Nanobody designs against a LexA family regulator

The starting design was a 113-residue nanobody that lay across strands and neighbouring loops of its target, a LexA family transcriptional regulator from Enterobacterales.

Target sequence: MGFPSPAADYTEKPISLDALCIHKPHATYFMRAGQAYLRAGIQKGATLVVDASVKPFDGSIVIVALGGEFVVKRLRLHPAPALLPLDYAGTPVPIDLDDMDENNATRIFGVMTYCVNDMRTAEFDDTPYGIDS

Starting design: QVQLQESGGGLVQAGGSLRLSCAASGNISSFNLMGWYRQAPGKEREFVAAINSLGITAYADSVKGRFTISRDNAKNTVYLQMNSLKPEDTAVYYCASLGGWYWGQGTQVTVSS

Predicted starting complex, target first:
């Protein structure tokens, strides 16, 4: 007589990245990292998993619209809500999390939940052949 | 896998209105974050508006108060209502998914003075 084996549990449940990373399919989307964020463990070209249904929390990595771009920032809630650069020291940018006015507030579009790095360092380099023309 | 098809562009007089549509097909998760971008000749492509699956919107400063993005989840379609159009709004307008991962082919909007 024994207790349940973790190995038996795994052999009965197929492992897939969708099953591991997507908990709310209707609110989850993917983005590609246009640059590396090395202190956050994000390589250039990584696939970022973003969940719009997750309530942002202190220290969470968030996707926001700033200056006509979607950017990746770290949320700080104390002493007051602000956005920080993800992987370097920088000036906090204050935000108003309670402002629902569509005319002004920096809007958080979701919380990054997972990052998938391609560890081969292949940069999706499609190495175009420079055929003639 | 994802296809985006814009419609609704055209020629309009300054002060007029147009409504752009973008029908999305393919993977439904690609519809979870949708947006509009535009590119005028000789200019870089610029962000116009975005909407996520929860209805949270963002707008470029140049269009706030004049443009409204909306979505119809049953039809997998995103709309851009453009009011009070100006000649500087003249551009090819592109529907985009996932912060620019997938793009439509664009629809021309021309605003005459």
């Amino acid at each position: 007589m024994g207790f349940p084996s973790p190995a038996a549990d795994y052999t009965e449940k197929p492992i897939s990245l969708d099953a591991l990373c997507i908990h709310k399919p209707h609110a989850t989307y993917f983005m590609r990292a246009g640059q590396a964020y090395l202190r956050a463990g994000i390589q250039k070209g990584a696939t970022l998993v973003v969940d719009a249904s997750v309530k942002p929390f202190d220290g969470s990595i968030v996707i926001v619209a700033l200056g006509g771009e979607f950017v990746v920032k770290r949320l700080r809630l104390h002493p007051a809500p602000a956005l920080l650069p993800l992987d370097y020291a920088g000036t906090p940018v204050p935000i108003d999390l309670d402002d629902m006015d569509e005319n002004n507030a920096t809007r958080i579009f979701g919380v990054m939940t997972y990052c998938v790095n391609d560890m081969r360092t292949a940069e999706f380099d499609d190495t175009p052949y420079g055929i003639d023309s | 896998q994802v296809q985006l098809q814009e419609s609704g562009g055209g020629l309009v007089q300054a002060g007029g209105s147009l409504r752009l549509s973008c029908a999305a097909s393919g993977n439904i998760s690609s519809f979870n974050l949708m947006g509009w971008y535009r590119q005028a000749p000789g200019k870089e492509r610029e962000f116009v508006a975005a909407i996520n699956s929860l209805g949270i919107t963002a707008y470029a400063d140049s269009v706030k108060g004049r443009f409204t993005i909306s979505r119809d989840n049953a039809k997998n379609t995103v709309y851009l209502q453009m009011n009070s159009l100006k000649p500087e709004d003249t551009a090819v307008y592109y529907c985009a998914s996932l912060g620019g991962w997938y793009w439509g082919q664009g629809t021309q909007v021309t605003v005459s003075s």

Numbering runs sequentially along each chain, without an antibody scheme. In CDR1, binder Asn32 hydrogen-bonded to the backbone of target Pro25 and Thr28, while in CDR2, binder Ser53 bonded to that of target His26. Binder Leu33, Phe47, Ala50 and Ala58 gathered around the rings of target Phe70 and Phe109, and CDR3 covered target Tyr29 to Arg32. No experiments stand behind these structures or binding outcomes; all are predictions. Each mutant was built on the best design so far, called the working design, and compared with it.

In this binder, N52Y+L54F was predicted to reduce binding sharply. Both CDR2 residues had sat by target Ala52, and two aromatic rings may have crowded that spot. The mutant could not be placed reliably on the target, so its own contacts were unknown.

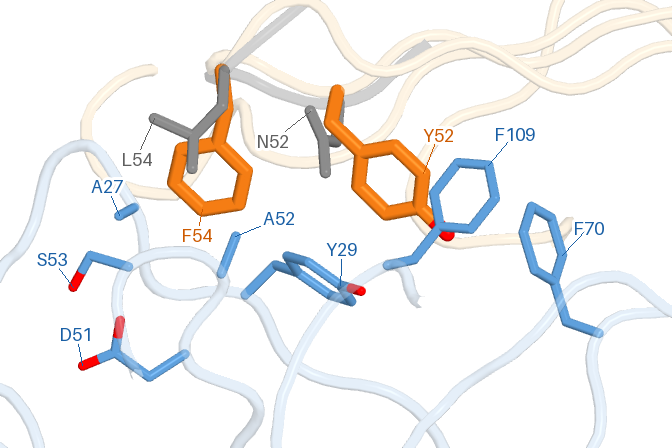
N52Y+L54F overlaid on the earlier pose near target Ala52 and Phe109, with old side chains gray, new ones orange and target residues blue. In every panel, a dashed line is a polar contact in that particular model; the discussion ignores those that don't recur across predictions.

For S53W+I56D, predicted affinity was far lower, with no dependable pose. Tryptophan removed the serine hydroxyl beside target His26, and aspartate replaced a hydrophobic contact with target Arg107. Any attraction between the opposite charges apparently fell short of compensating.

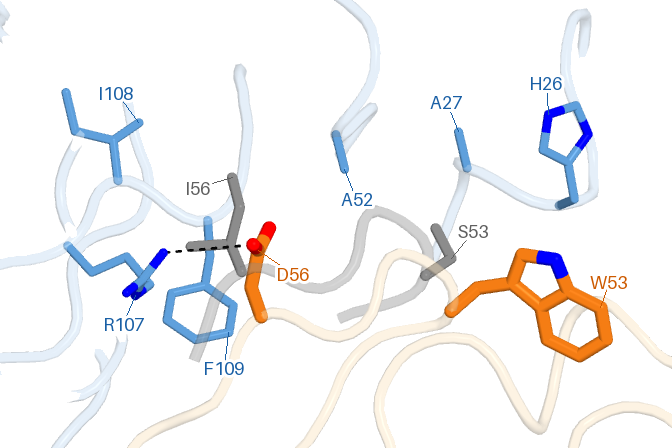
S53W+I56D near target His26 and Arg107.

N32S+W101E tended to worsen modelled binding severely. The binder's Asn32 had made two backbone hydrogen bonds, and its Trp101 had covered target Phe30, Met31 and Arg32. The pose became uncertain, plausibly because serine reaches less far and glutamate lacks a broad nonpolar face.

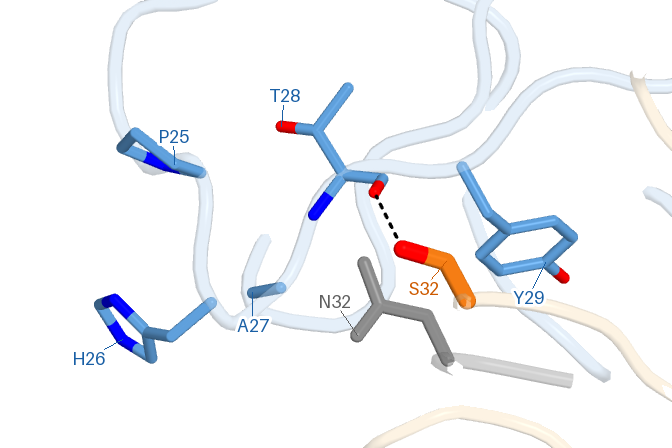
N32S beside target Pro25, His26 and Thr28.

With S29D+S53D, computed affinity was greatly lowered and no clear pose emerged. Binder Ser29 had only grazed the target around Phe30, while binder Ser53 had bonded to the backbone of target His26. Aspartate is costly to bury and cannot donate a hydrogen bond as serine does, which may have mattered.

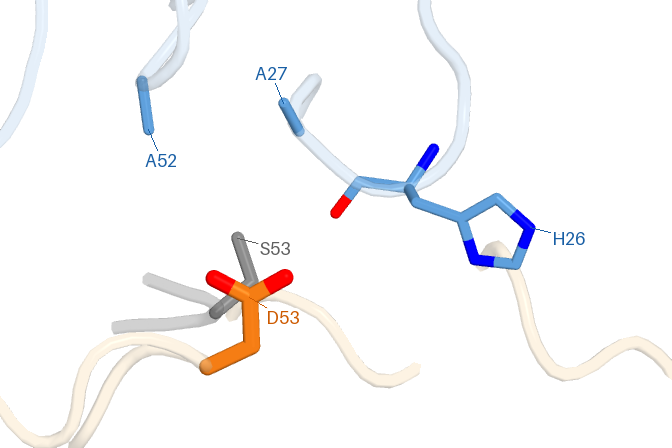
S53D beside target His26, Ala27 and Ala52.

The model estimated that L33I+L54G greatly diminished binding, and it settled on no pose. Binder Leu33 had rested against target Tyr29, Phe70 and Phe109, where isoleucine's different branching may have fitted poorly. Glycine left no side chain to meet target Ala52.

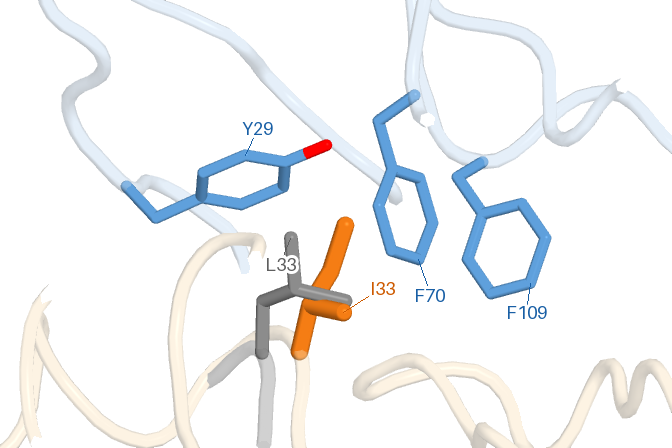
L33I among target Tyr29, Phe70 and Phe109.

Introducing L33W+L98A gave much looser predicted binding and an unresolved pose. Tryptophan was perhaps too large for the aromatic cluster around binder position 33, and alanine gave up most of the CDR3 side chain that had touched target Tyr29 and Phe30.

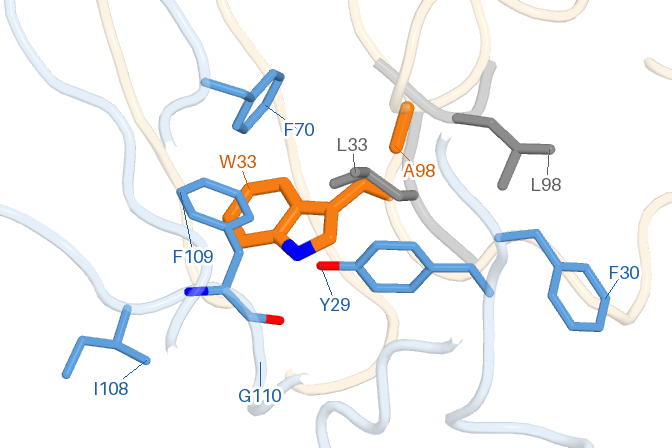
L33W+L98A overlaid on the earlier pose near target Tyr29, Phe30, Phe70 and Phe109.

A50Y+Y59K was expected to reduce binding, again without a trustworthy pose. Binder Ala50 had fitted against target Phe70 and Phe109, probably leaving little room for a ring. Binder Tyr59 had only brushed target Glu102, and a lysine near that acid did not rescue the pair.

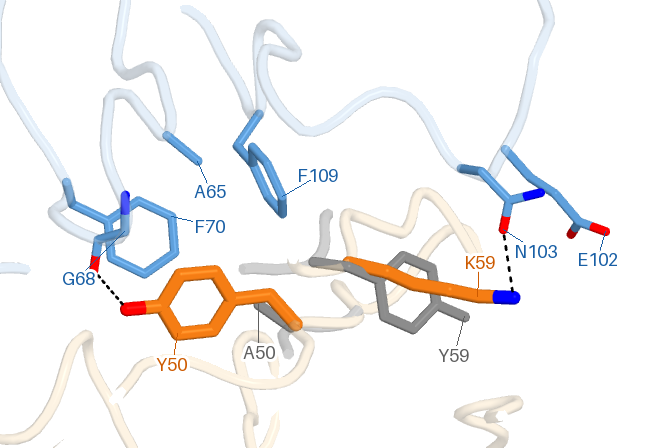
A50Y+Y59K near target Phe70, Glu102 and Phe109.

For N32S+W101F, predicted affinity was lower and the placement uncertain. The loss was smaller than with N32S+W101E, suggesting that a ring suits target Phe30 to Arg32 better than an acid does. The remaining loss could have come from either swap.

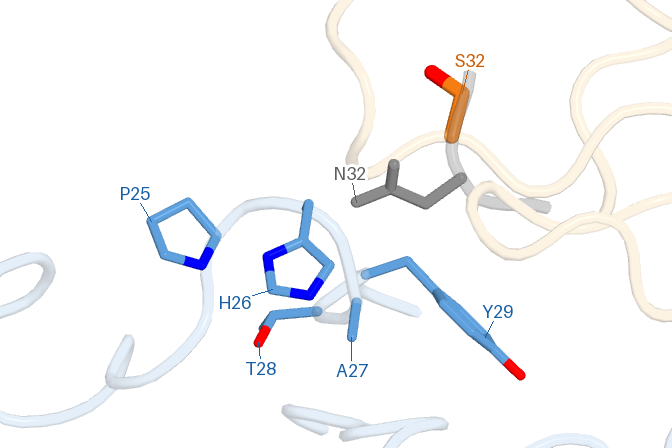
N32S near target Pro25, Thr28 and Tyr29.

L33W+S53N tended to worsen computed binding badly, leaving no reliable pose. It again put bulk against the target's aromatic cluster and replaced the serine bonded to target His26. Asparagine can also donate hydrogen bonds, but its reach may have been unsuitable.

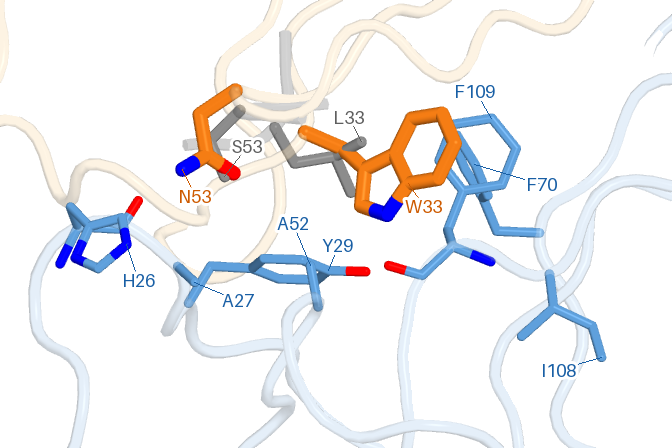
L33W+S53N overlaid on the earlier pose near target His26, Tyr29, Phe70 and Phe109.

With S30F+I56T, modelled affinity was neither clearly raised nor lowered. Binder position 30 made no lasting contact as either residue. Binder Thr56 lost the packing on target Arg107 and skimmed target Thr106, Ile108 and Phe109, so that packing seemed dispensable. Neither swap was kept.

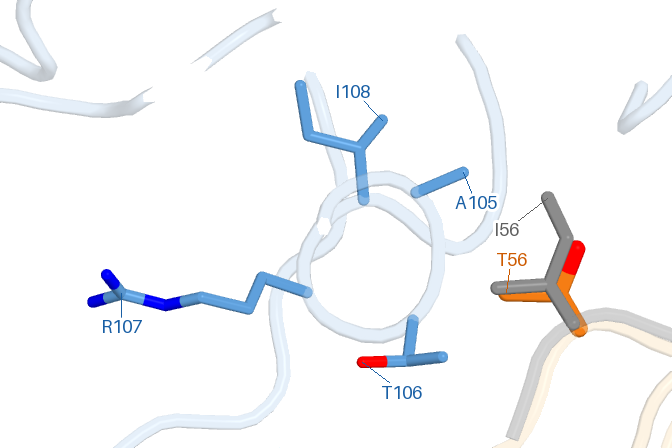
I56T beside target Thr106, Arg107 and Ile108.

The model estimated that I56V+Y59H left binding about the same. Valine likewise traded target Arg107 for faint contact with target Ile108 and Phe109, and histidine lost the light touch on target Glu102. The starting design remained the working design.

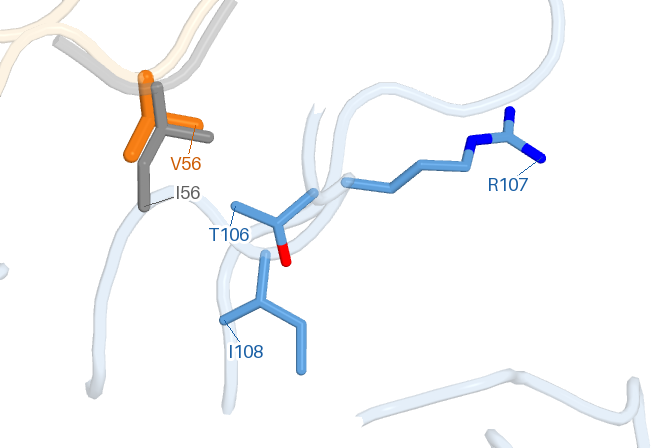
I56V near target Thr106, Arg107 and Ile108.

Introducing L33G+L98I gave tighter predicted binding. Binder Gly33 kept only a trace of contact with target Tyr29, while position 98 moved from target Tyr29 and Phe30 to Met31, Phe70 and Phe109. Removing one side chain seems to have let another take over the two phenylalanine rings. The pair entered the working design.

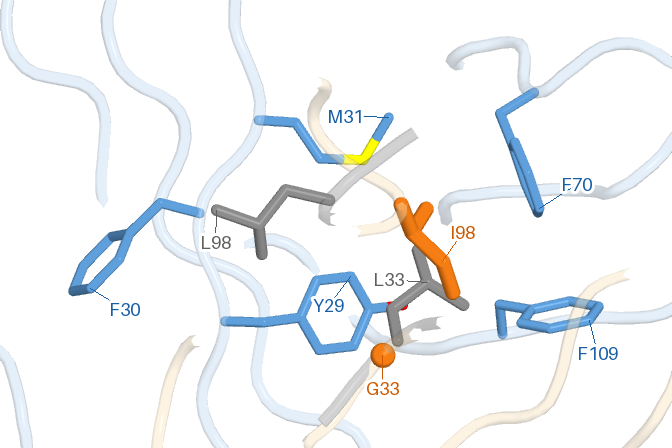
L33G+L98I among target Tyr29, Met31, Phe70 and Phe109.

In this binder, S29F+S30I was predicted to boost binding. Where serine had made only glancing contact, binder Phe29 settled against target Ile22, Pro25, Thr28 and Phe30, a largely nonpolar patch suited to a ring. Binder Ile30 stayed clear of the target, making the phenylalanine the likelier contributor. Both swaps were carried forward.

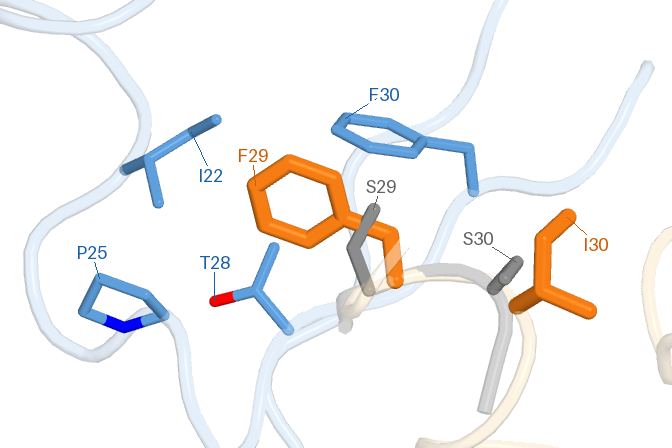
S29F+S30I near target Ile22, Pro25, Thr28 and Phe30.

For I51M+N52M, computed affinity was far lower, with no convincing pose. Binder Ile51 had scarcely reached target Phe109, but in the working design binder Asn52 both leaned on that residue and hydrogen-bonded to its backbone. Methionine's side chain cannot replace that bond, a plausible reason for the loss.

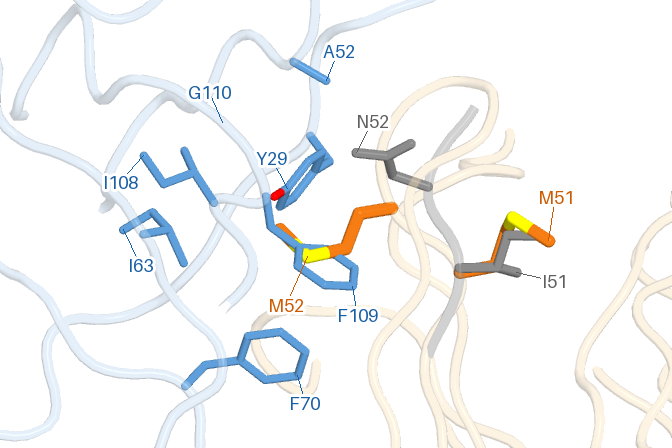
I51M+N52M overlaid on the earlier pose near target Ala52, Ile108 and Phe109.

I51R+L54V tended to improve modelled binding. Arginine grazed target Phe109 as isoleucine had, and valine kept leucine's contact with target Ala52. Binder Asn52 gained packing on target Ala52, while binder Ile98 lost target Met31. The shorter valine may have let CDR2 sit closer, though the contacts explained little. Both swaps joined the working design.

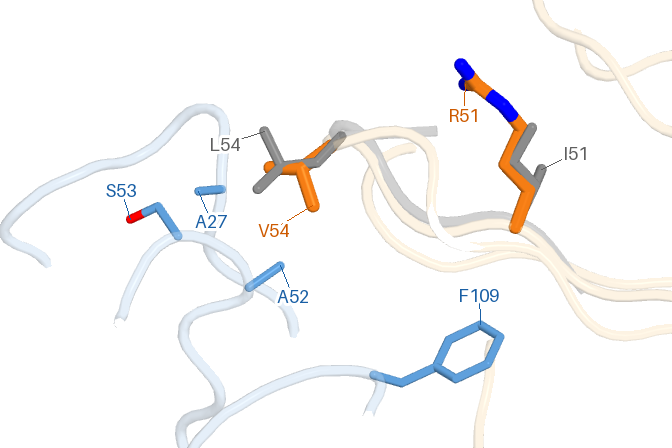
I51R+L54V near target Ala27, Ala52 and Phe109.

With A50W+A58L, predicted affinity was steeply lowered and the pose was left undefined. Both binder alanines had lain against target Phe109, with position 50 also touching target Phe70. As with tyrosine at 50, the larger side chains probably had too little space.

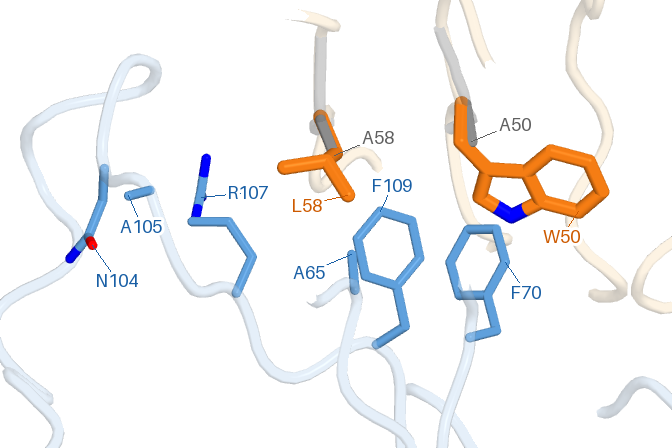
A50W+A58L overlaid on the earlier pose near target Phe70, Arg107 and Phe109.

The model estimated that F29S+V54L, which restored two starting residues, greatly diminished binding. Serine kept target Phe30 but lost target Ile22, Pro25 and Thr28. Leucine touched target Ser53 as well as Ala52, and binder Lys64 gained contact with target Asn103. Those additions apparently could not offset the uncovered patch, although neither swap was tested alone.

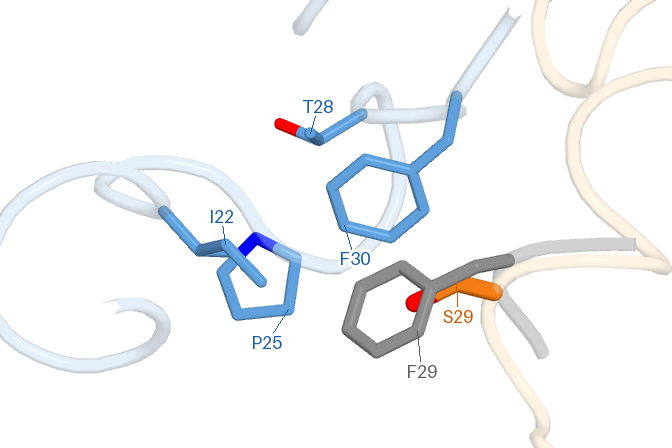
F29S near target Ile22, Pro25, Thr28 and Phe30.

The best design overall carried S29F+S30I+L33G+I51R+L54V+L98I. It was predicted to bind far better than the start, with moderate confidence in the modelled interface.

Final design: QVQLQESGGGLVQAGGSLRLSCAASGNIFIFNGMGWYRQAPGKEREFVAARNSVGITAYADSVKGRFTISRDNAKNTVYLQMNSLKPEDTAVYYCASIGGWYWGQGTQVTVSS

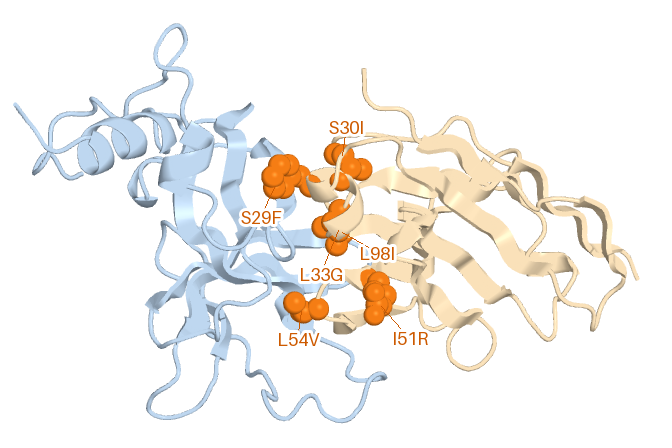
The whole final complex, with the target pale blue, the binder pale orange and side chains that differ from the start as orange spheres.

Because the swaps came in pairs, the preferences at single positions were inferences. The predictions favored nonpolar cover from a phenylalanine at binder position 29 on the target's Ile22, Pro25 and Phe30 patch, an isoleucine at 98 on target Tyr29, Phe70 and Phe109, and a tryptophan at 101 over target Phe30 to Arg32. Around the target's aromatic cluster they favored small binder residues, namely glycine at 33 together with Ile98, and alanines at 50 and 58, flanked by framework Phe47. A compact valine at 54 suited target Ala52.

The predictions also favored keeping the binder's Asn32, Asn52 and Ser53, short polar residues that hydrogen-bonded to the target's backbone. Binder positions 30, 56 and 59 tolerated some change. Mutants that replaced those three polar residues, put bulk at 33, 50 or 58, or introduced acids at the interface were all predicted to bind worse.